# Nanobody variants against the Doc toxin

The target was Death on curing protein (Doc toxin) from a hydrothermal vent metagenome.

Target sequence: MKKYIVEILDNAIVEIENITDYIAEDSVTNALNWYEDITEKIRSLDSMPERCPIADENPYFDFEVHCLLVSDYRVLYRINGNKVEILHIKHPRMNR

Starting nanobody, numbered sequentially: EVQLVESGGGLVQAGGSLRLSCVASGITFRRKSKAWYRQPPGNERDWVATILRSVTADADSVKGRFTVSRDNAKNTLYLQMNSLEPEDTATYYCWDQLYIIWGQGTLVTVSS

Predicted starting complex, target first:
């Protein structure tokens, strides 16, 4: 079975950090749990990353973009050769 | 290019203390979460403690005995280990969940 190298790109790193801080304002425990869950699910894309559907945002990209759903958060990524590149973390209430 | 290098392991008697260091290079350390894991001989890696910006969590087996902290100016993560027990014997690893990179590990041996 092919294994991919999962790389979280800089924009997505910043987004994860910002979401973690946002949750931590209400609950440090929930922030830590969310952080562990999102990163674990992202790492799972090293295997069978084609399993997730094409993202609704795909028309805005010059390449194929997939969406992994983690709770209400949408993880946007591309498969680029032997890499899975995490592009963005989106939530319905985020306007950016 | 991103590297994590652990140090500070060694042989210590039960009841003793040891401080581990993890120096990060190739990344901006500030705002980056890090974690400590350990791998006892013949076993899988176990979570020990995690630090986000300023908040921390640690495993029940080490609660009250180990303290994780960070010096952003030195790009260094610390694990202060007190009241060590033979069961704490393991190779200790520094882990960055966002860059998805492990350090090489540092061996801690706690003797009776």

All structures and binding changes described here are computed predictions, not experimental observations.

## Ser33Asn + Tyr99Phe

Should Ser33Asn + Tyr99Phe be adopted, the model suggested, the target would be held about equally tightly. In CDR1, Asn33 still lay against target Tyr35 but lacked serine's hydrogen bond to it. In CDR3, Phe99 only grazed target Ile13, which tyrosine had rested on. Binder Lys32 lost its salt bridge to target Glu17, while new hydrogen bonds to target Glu17 and Asn18 may have compensated. The starting design remained the current lead.

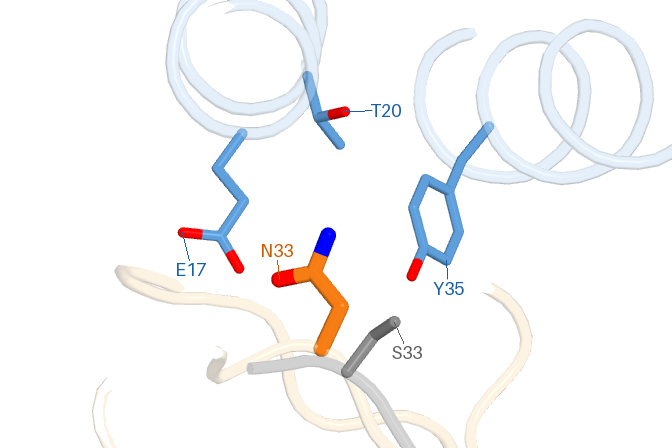
Ser33Asn beside target Glu17, Thr20 and Tyr35, with the old side chain gray, the new one orange and target residues blue. These views use one predicted model apiece and draw its polar contacts as dashes; the description keeps to bonds found in a majority of the models.

## Leu52Ile + Tyr99Phe

Predicted affinity after Leu52Ile + Tyr99Phe was reduced, and the variant could not be placed reliably on the target. Leu52 in CDR2 had nestled against target Thr20, Leu32 and Tyr35. Since Phe99 had been tolerated in the previous variant, suspicion fell on isoleucine, whose branch near the backbone may suit this patch less well.

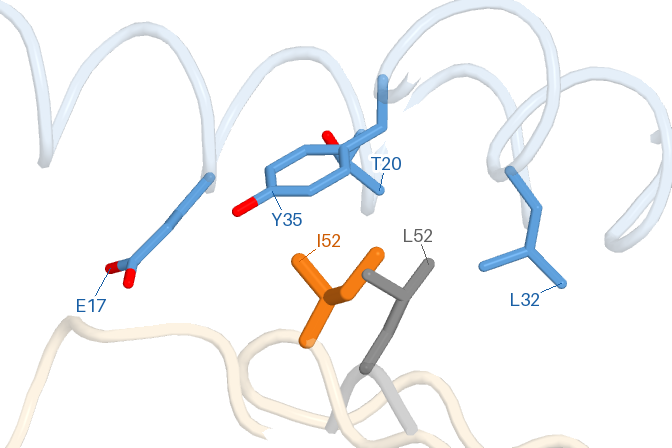
Leu52Ile with target Glu17, Thr20, Leu32 and Tyr35.

## Ser33Asp + Leu98Pro

Relative to the current lead, Ser33Asp + Leu98Pro seemed in the model to disfavor complex formation. No dependable binding geometry emerged. Leu98 in CDR3 had covered target Ile13, Ile16 and Tyr35, whereas proline has less reach and constrains the loop. Aspartate also introduced a negative charge facing a largely acidic target surface. Either could have been responsible.

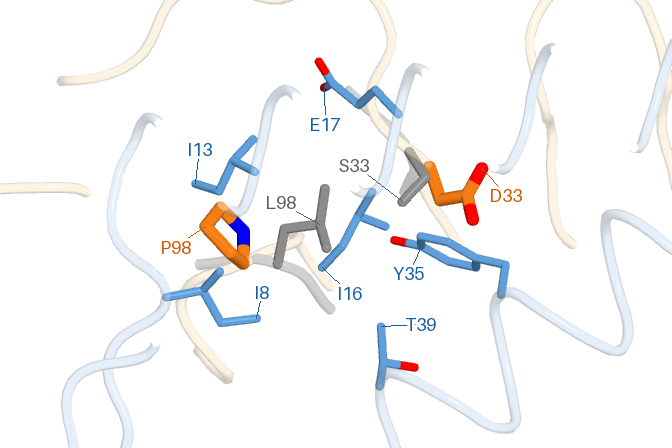
Leu98Pro and Ser33Asp laid onto the earlier pose, with target Ile13, Ile16, Glu17 and Tyr35.

## Lys32Trp + Leu98Tyr

Lys32Trp + Leu98Tyr lowered predicted affinity and left the binding mode uncertain. Tryptophan in CDR1 could not reproduce lysine's salt bridge to target Glu17, and tyrosine brought a polar hydroxyl to leucine's hydrophobic site. The two effects could not be separated.

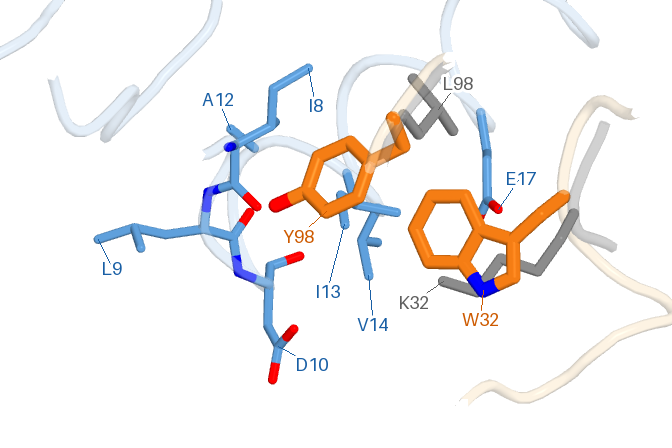
Leu98Tyr and Lys32Trp laid onto the earlier pose, near target Ile8, Ile13, Val14 and Glu17.

## Ser33Leu + Val55Leu

With Ser33Leu + Val55Leu, the target was expected to be held more weakly. Ser33 had hydrogen-bonded to target Tyr35, and Val55 in CDR2 had touched target Val28. Leucine is chemically plausible beside either residue, and without a trustworthy complex the contacts did not explain the decline.

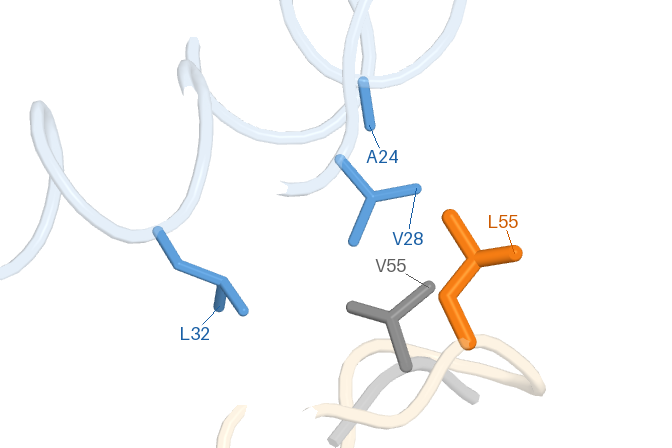
Val55Leu with target Ala24, Val28 and Leu32.

## Ser33Asn + Leu98Pro

Computed affinity after Ser33Asn + Leu98Pro was reduced, with no settled orientation on the target. Asn33 had been tolerated earlier, so proline was the likelier cause, probably through a distorted CDR3 or poorer coverage of target Ile13 and Ile16.

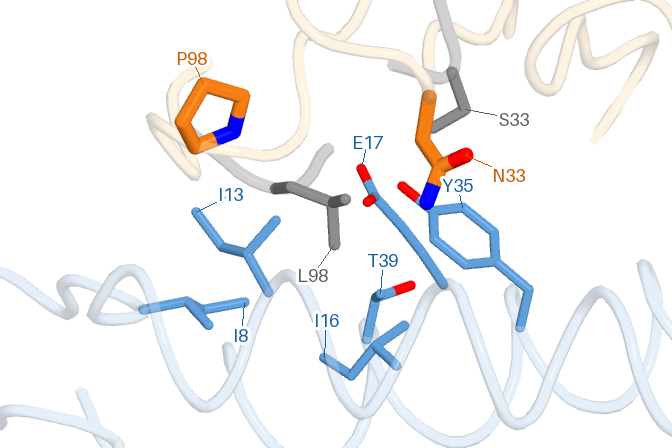
Leu98Pro and Ser33Asn with target Ile13, Ile16, Glu17 and Tyr35.

## Arg53Gly + Gln97Thr

Compared with the current lead, Arg53Gly + Gln97Thr was predicted to disfavor the complex, whose geometry became unclear. Glycine removed the CDR2 salt bridge to target Asp21. In CDR3, threonine was probably too short to preserve glutamine's hydrogen bonds to target Glu36 and Thr39.

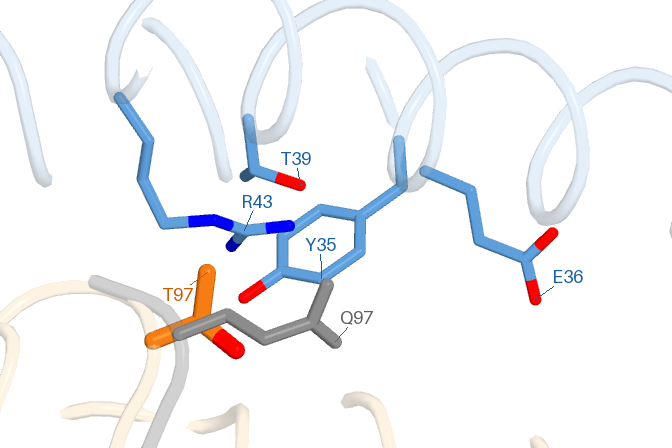
Gln97Thr with target Tyr35, Glu36, Thr39 and Arg43.

## Val55Met + Gln97Trp

The modelled effect of Val55Met + Gln97Trp was lower affinity, without a credible docking arrangement. Methionine kept a hydrophobic partner available for target Val28. Tryptophan, however, replaced a slim amide lying along target Tyr35 and Thr39 with a rigid ring system, perhaps disrupting its hydrogen bonds.

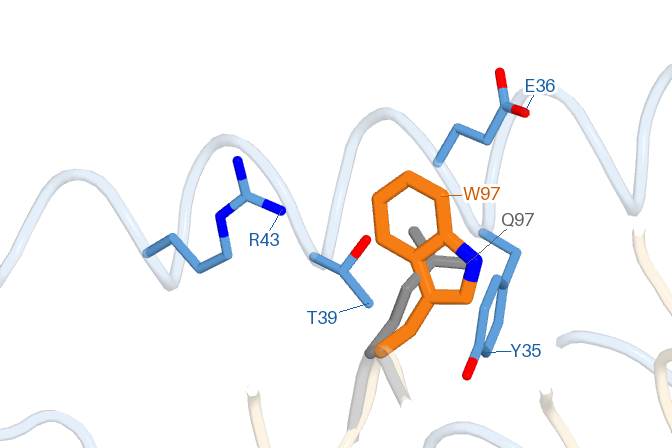
Gln97Trp with target Tyr35, Glu36, Thr39 and Arg43.

## Lys34Met + Ala57Glu

With Lys34Met + Ala57Glu, the target was predicted to be held more tightly. Neither lysine nor methionine at CDR1 position 34 made lasting target contact. In CDR2, Glu57 leaned on target Leu32, which alanine had only brushed, despite approaching the like-charged target Glu36.

Binder Arg31 gained a salt bridge and a hydrogen bond to target Glu17, while binder Gln97 lost its hydrogen bond to target Glu36. The benefit may therefore have been partly indirect, and neither mutation could take sole credit. This variant became the current lead.

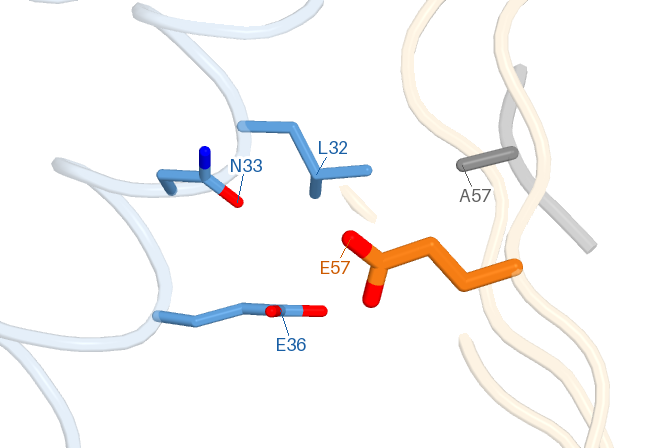
Ala57Glu with target Leu32, Asn33 and Glu36.

## Leu98Ile + Tyr99Pro

Predicted affinity after Leu98Ile + Tyr99Pro was sharply reduced, and no convincing complex formed. Isoleucine reshaped the side chain facing target Ile13, Ile16 and Tyr35, while proline restricted the adjacent backbone. Together they may have bent CDR3 out of position.

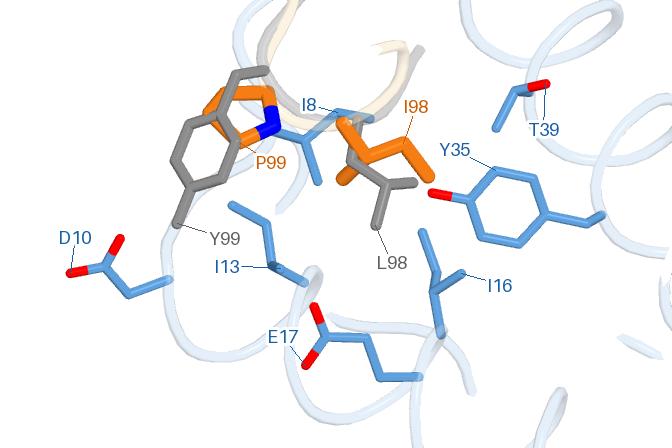
Leu98Ile and Tyr99Pro with target Ile13, Ile16, Tyr35 and Thr39.

## Leu52Met + Arg53Lys

Relative to the current lead, Leu52Met + Arg53Lys appeared in the model to disfavor complex formation strongly, leaving the placement unresolved. Leu52 had sat among target Thr20, Val28, Ala31 and Leu32, and Arg53 had paired with target Asp21. Both mutations preserved general chemistry, suggesting that leucine's shape, arginine's broad guanidinium group, or both mattered.

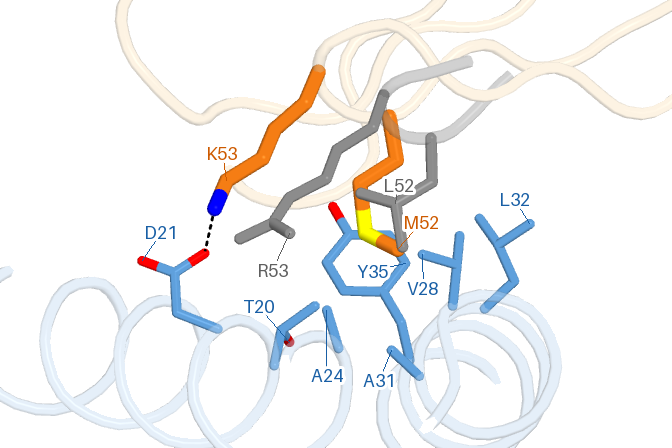
Leu52Met and Arg53Lys with target Thr20, Asp21, Val28, Ala31 and Leu32.

## Arg31Gly + Leu52Asp

Arg31Gly + Leu52Asp lowered computed affinity greatly and gave no reliable structure of the complex. Glycine removed the CDR1 side chain that had formed salt bridges with target Glu17 and Asp21 and a hydrogen bond with target Asn18. Aspartate put a charge into leucine's mostly nonpolar site. Both were plausible liabilities.

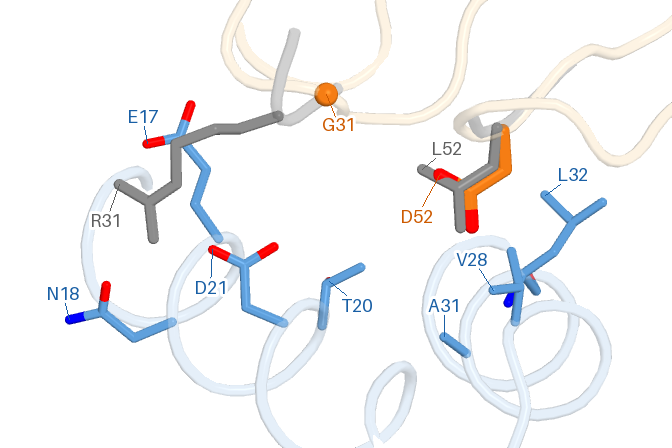
Arg31Gly and Leu52Asp laid onto the earlier pose, with target Glu17, Asn18, Asp21, Val28 and Leu32.

## Arg53Lys + Leu98Thr

Had Arg53Lys + Leu98Thr been adopted, the predicted hold on the target would have been far weaker. The binding mode was again indeterminate. Lysine may have paired less well with target Asp21, and the small, polar threonine offered little to target Ile13, Ile16 and Tyr35.

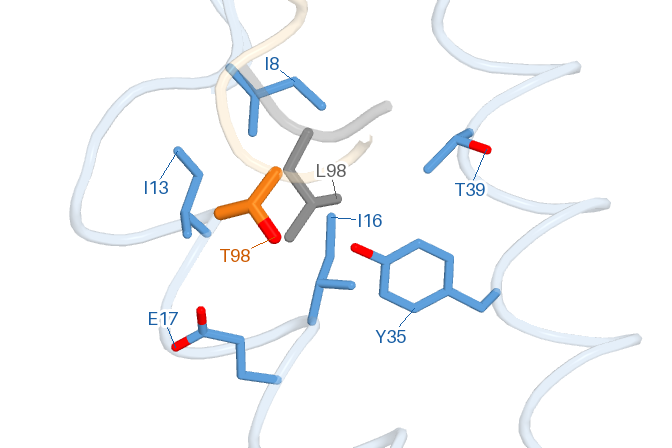
Leu98Thr laid onto the earlier pose, with target Ile13, Ile16, Tyr35 and Thr39.

## Val55Leu + Leu98Trp

Predicted affinity after Val55Leu + Leu98Trp was greatly improved, and the nanobody shifted on the target. Trp98 left leucine's former partners for target Val6 and Ile8 on the strand and Thr39, Ile42 and Arg43 on a helix. Its broad indole ring plausibly suited this wider, largely nonpolar surface. Leu55 retained target Val28 and also reached target Ala24.

Binder Arg31 gave up its salt bridge to target Asp21 but gained contacts with target Ile13 and Tyr35, and binder Thr50 met target Leu32. Tryptophan's change was the more striking, although its contribution was not isolated. Both mutations entered the current lead.

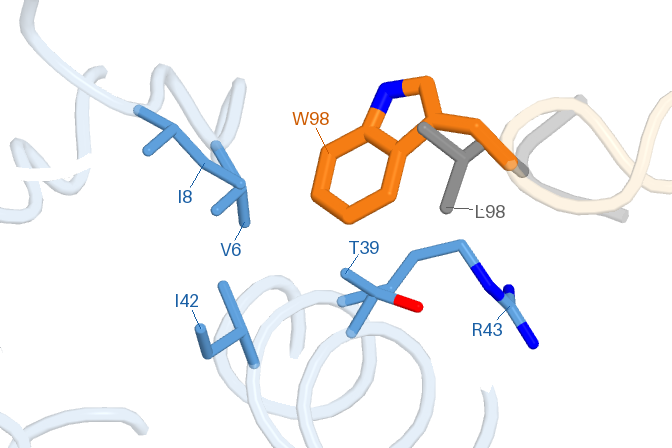
Leu98Trp, with the old binder laid onto the new pose, among target Val6, Ile8, Thr39, Ile42 and Arg43.

## Arg31Ser + Glu57Ile

Against the current lead, Arg31Ser + Glu57Ile was predicted to disfavor complex formation. Ser31 made no persistent contact, whereas arginine had touched target Ile13 and formed a salt bridge with target Glu17. Ile57 contacted target Thr29 and Leu32 but lacked the hydrogen bond that glutamate now made to Thr29. Binder Arg53 also lost a hydrogen bond to the backbone of target Glu17. Added nonpolar contact apparently did not repay these losses.

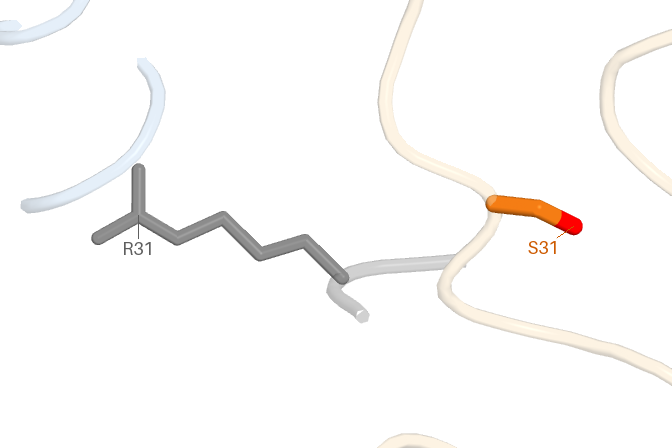
Arg31Ser, with the old binder laid onto the new pose and no target residue close enough to draw.

## Leu52Phe + Thr56Val

Leu52Phe + Thr56Val cut modelled affinity sharply and left the orientation in doubt. Phenylalanine may have fitted poorly where Leu52 met target Leu32 and Tyr35. Its CDR2 neighbor Thr56 had only skimmed target Val28 and Leu32, but losing that hydroxyl could have altered the loop.

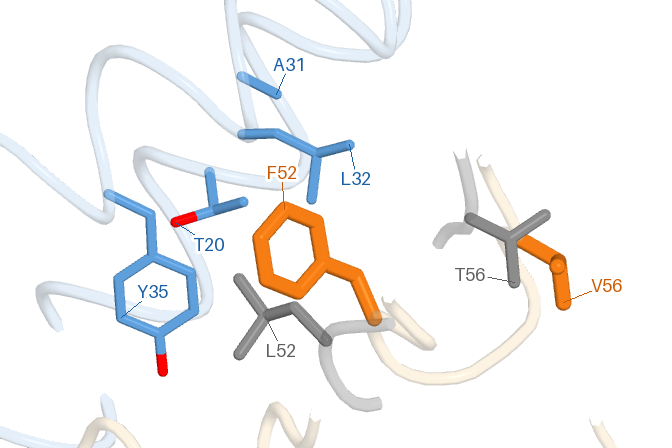
Leu52Phe and Thr56Val with target Thr20, Ala31, Leu32 and Tyr35.

## Ser33Leu + Tyr99Asn

With Ser33Leu + Tyr99Asn, the target was expected to be held more tightly. Leu33 exchanged serine's hydrogen bond to target Glu36 for side-chain packing against that residue, while staying on target Tyr35. Neither tyrosine nor asparagine at binder position 99 steadily touched the target, making Leu33 the more visible, though unproven, contributor.

Leu33 and Leu55 had fared worse together in the starting design, so their value probably depended on the intervening mutations or the shifted pose. This variant became the current lead.

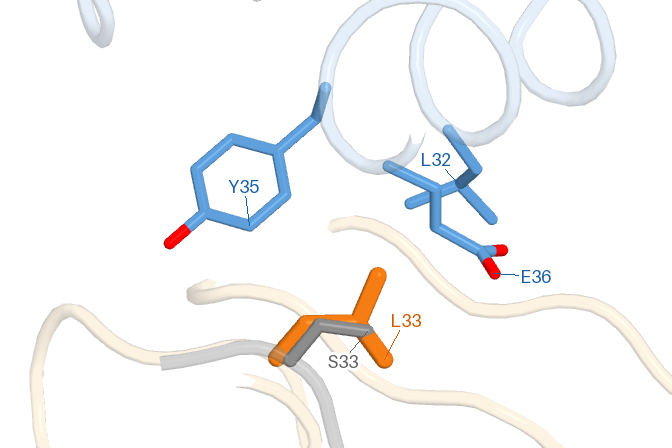
Ser33Leu with target Leu32, Tyr35 and Glu36.

## Thr56Ile + Trp98Leu

Computed affinity after Thr56Ile + Trp98Leu was greatly reduced, with no well-defined complex. Trp98 had spanned target Val6, Ile8, Thr39, Ile42 and Arg43, with a backbone hydrogen bond to Arg43, and leucine probably could not cover that surface. This supported a major role for tryptophan, although both variants replacing the peripheral Thr56 had also fared far worse.

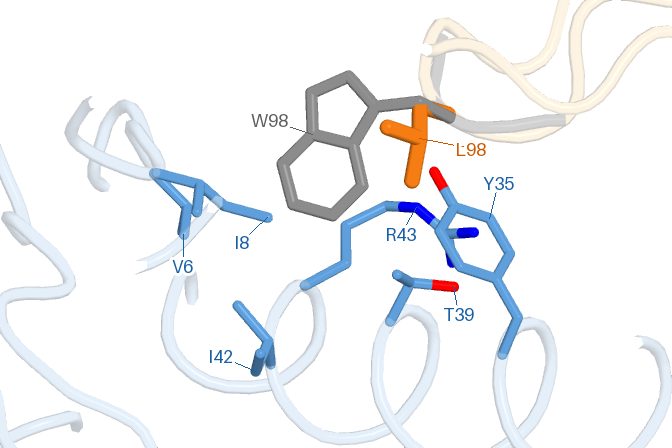
Trp98Leu laid onto the earlier pose, with target Val6, Ile8, Thr39, Ile42 and Arg43.

## The final design and what the predictions favor

The best design overall carried Ser33Leu + Lys34Met + Val55Leu + Ala57Glu + Leu98Trp + Tyr99Asn. It had a confidently modelled interface and was predicted to bind far better than the starting nanobody.

Final sequence: EVQLVESGGGLVQAGGSLRLSCVASGITFRRKLMAWYRQPPGNERDWVATILRSLTEDADSVKGRFTVSRDNAKNTLYLQMNSLEPEDTATYYCWDQWNIIWGQGTLVTVSS

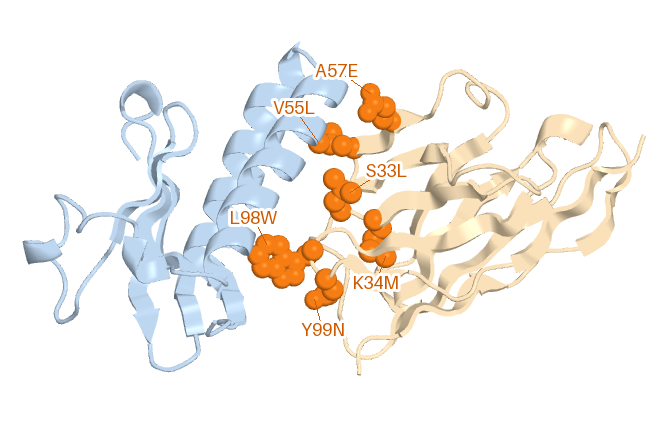
The whole final complex, with the target pale blue, the binder pale orange and side chains that differ from the start as orange spheres.

The predictions favored tryptophan at binder position 98, covering target Val6, Ile8, Thr39, Ile42 and Arg43, with binder Ile100 also against Arg43. They favored leucines along the target helices: position 33 on Tyr35 and Glu36, position 52 on Leu32 and Tyr35, and position 55 on Ala24, Val28 and Leu32.

Polar contacts framed this hydrophobic surface. Binder Arg31 and Arg53 formed salt bridges with target Glu17 and Asp21, respectively, and binder Glu57 and Gln97 hydrogen-bonded to target Thr29 and Thr39. Binder positions 34 and 99 needed no direct contact.

Because mutations always came in pairs, the cautions are inferences. The predictions argued against replacing either arginine, even Arg53 with lysine, against changing Leu52, Thr56 or Gln97, against proline at 98 or 99, and against shrinking Trp98.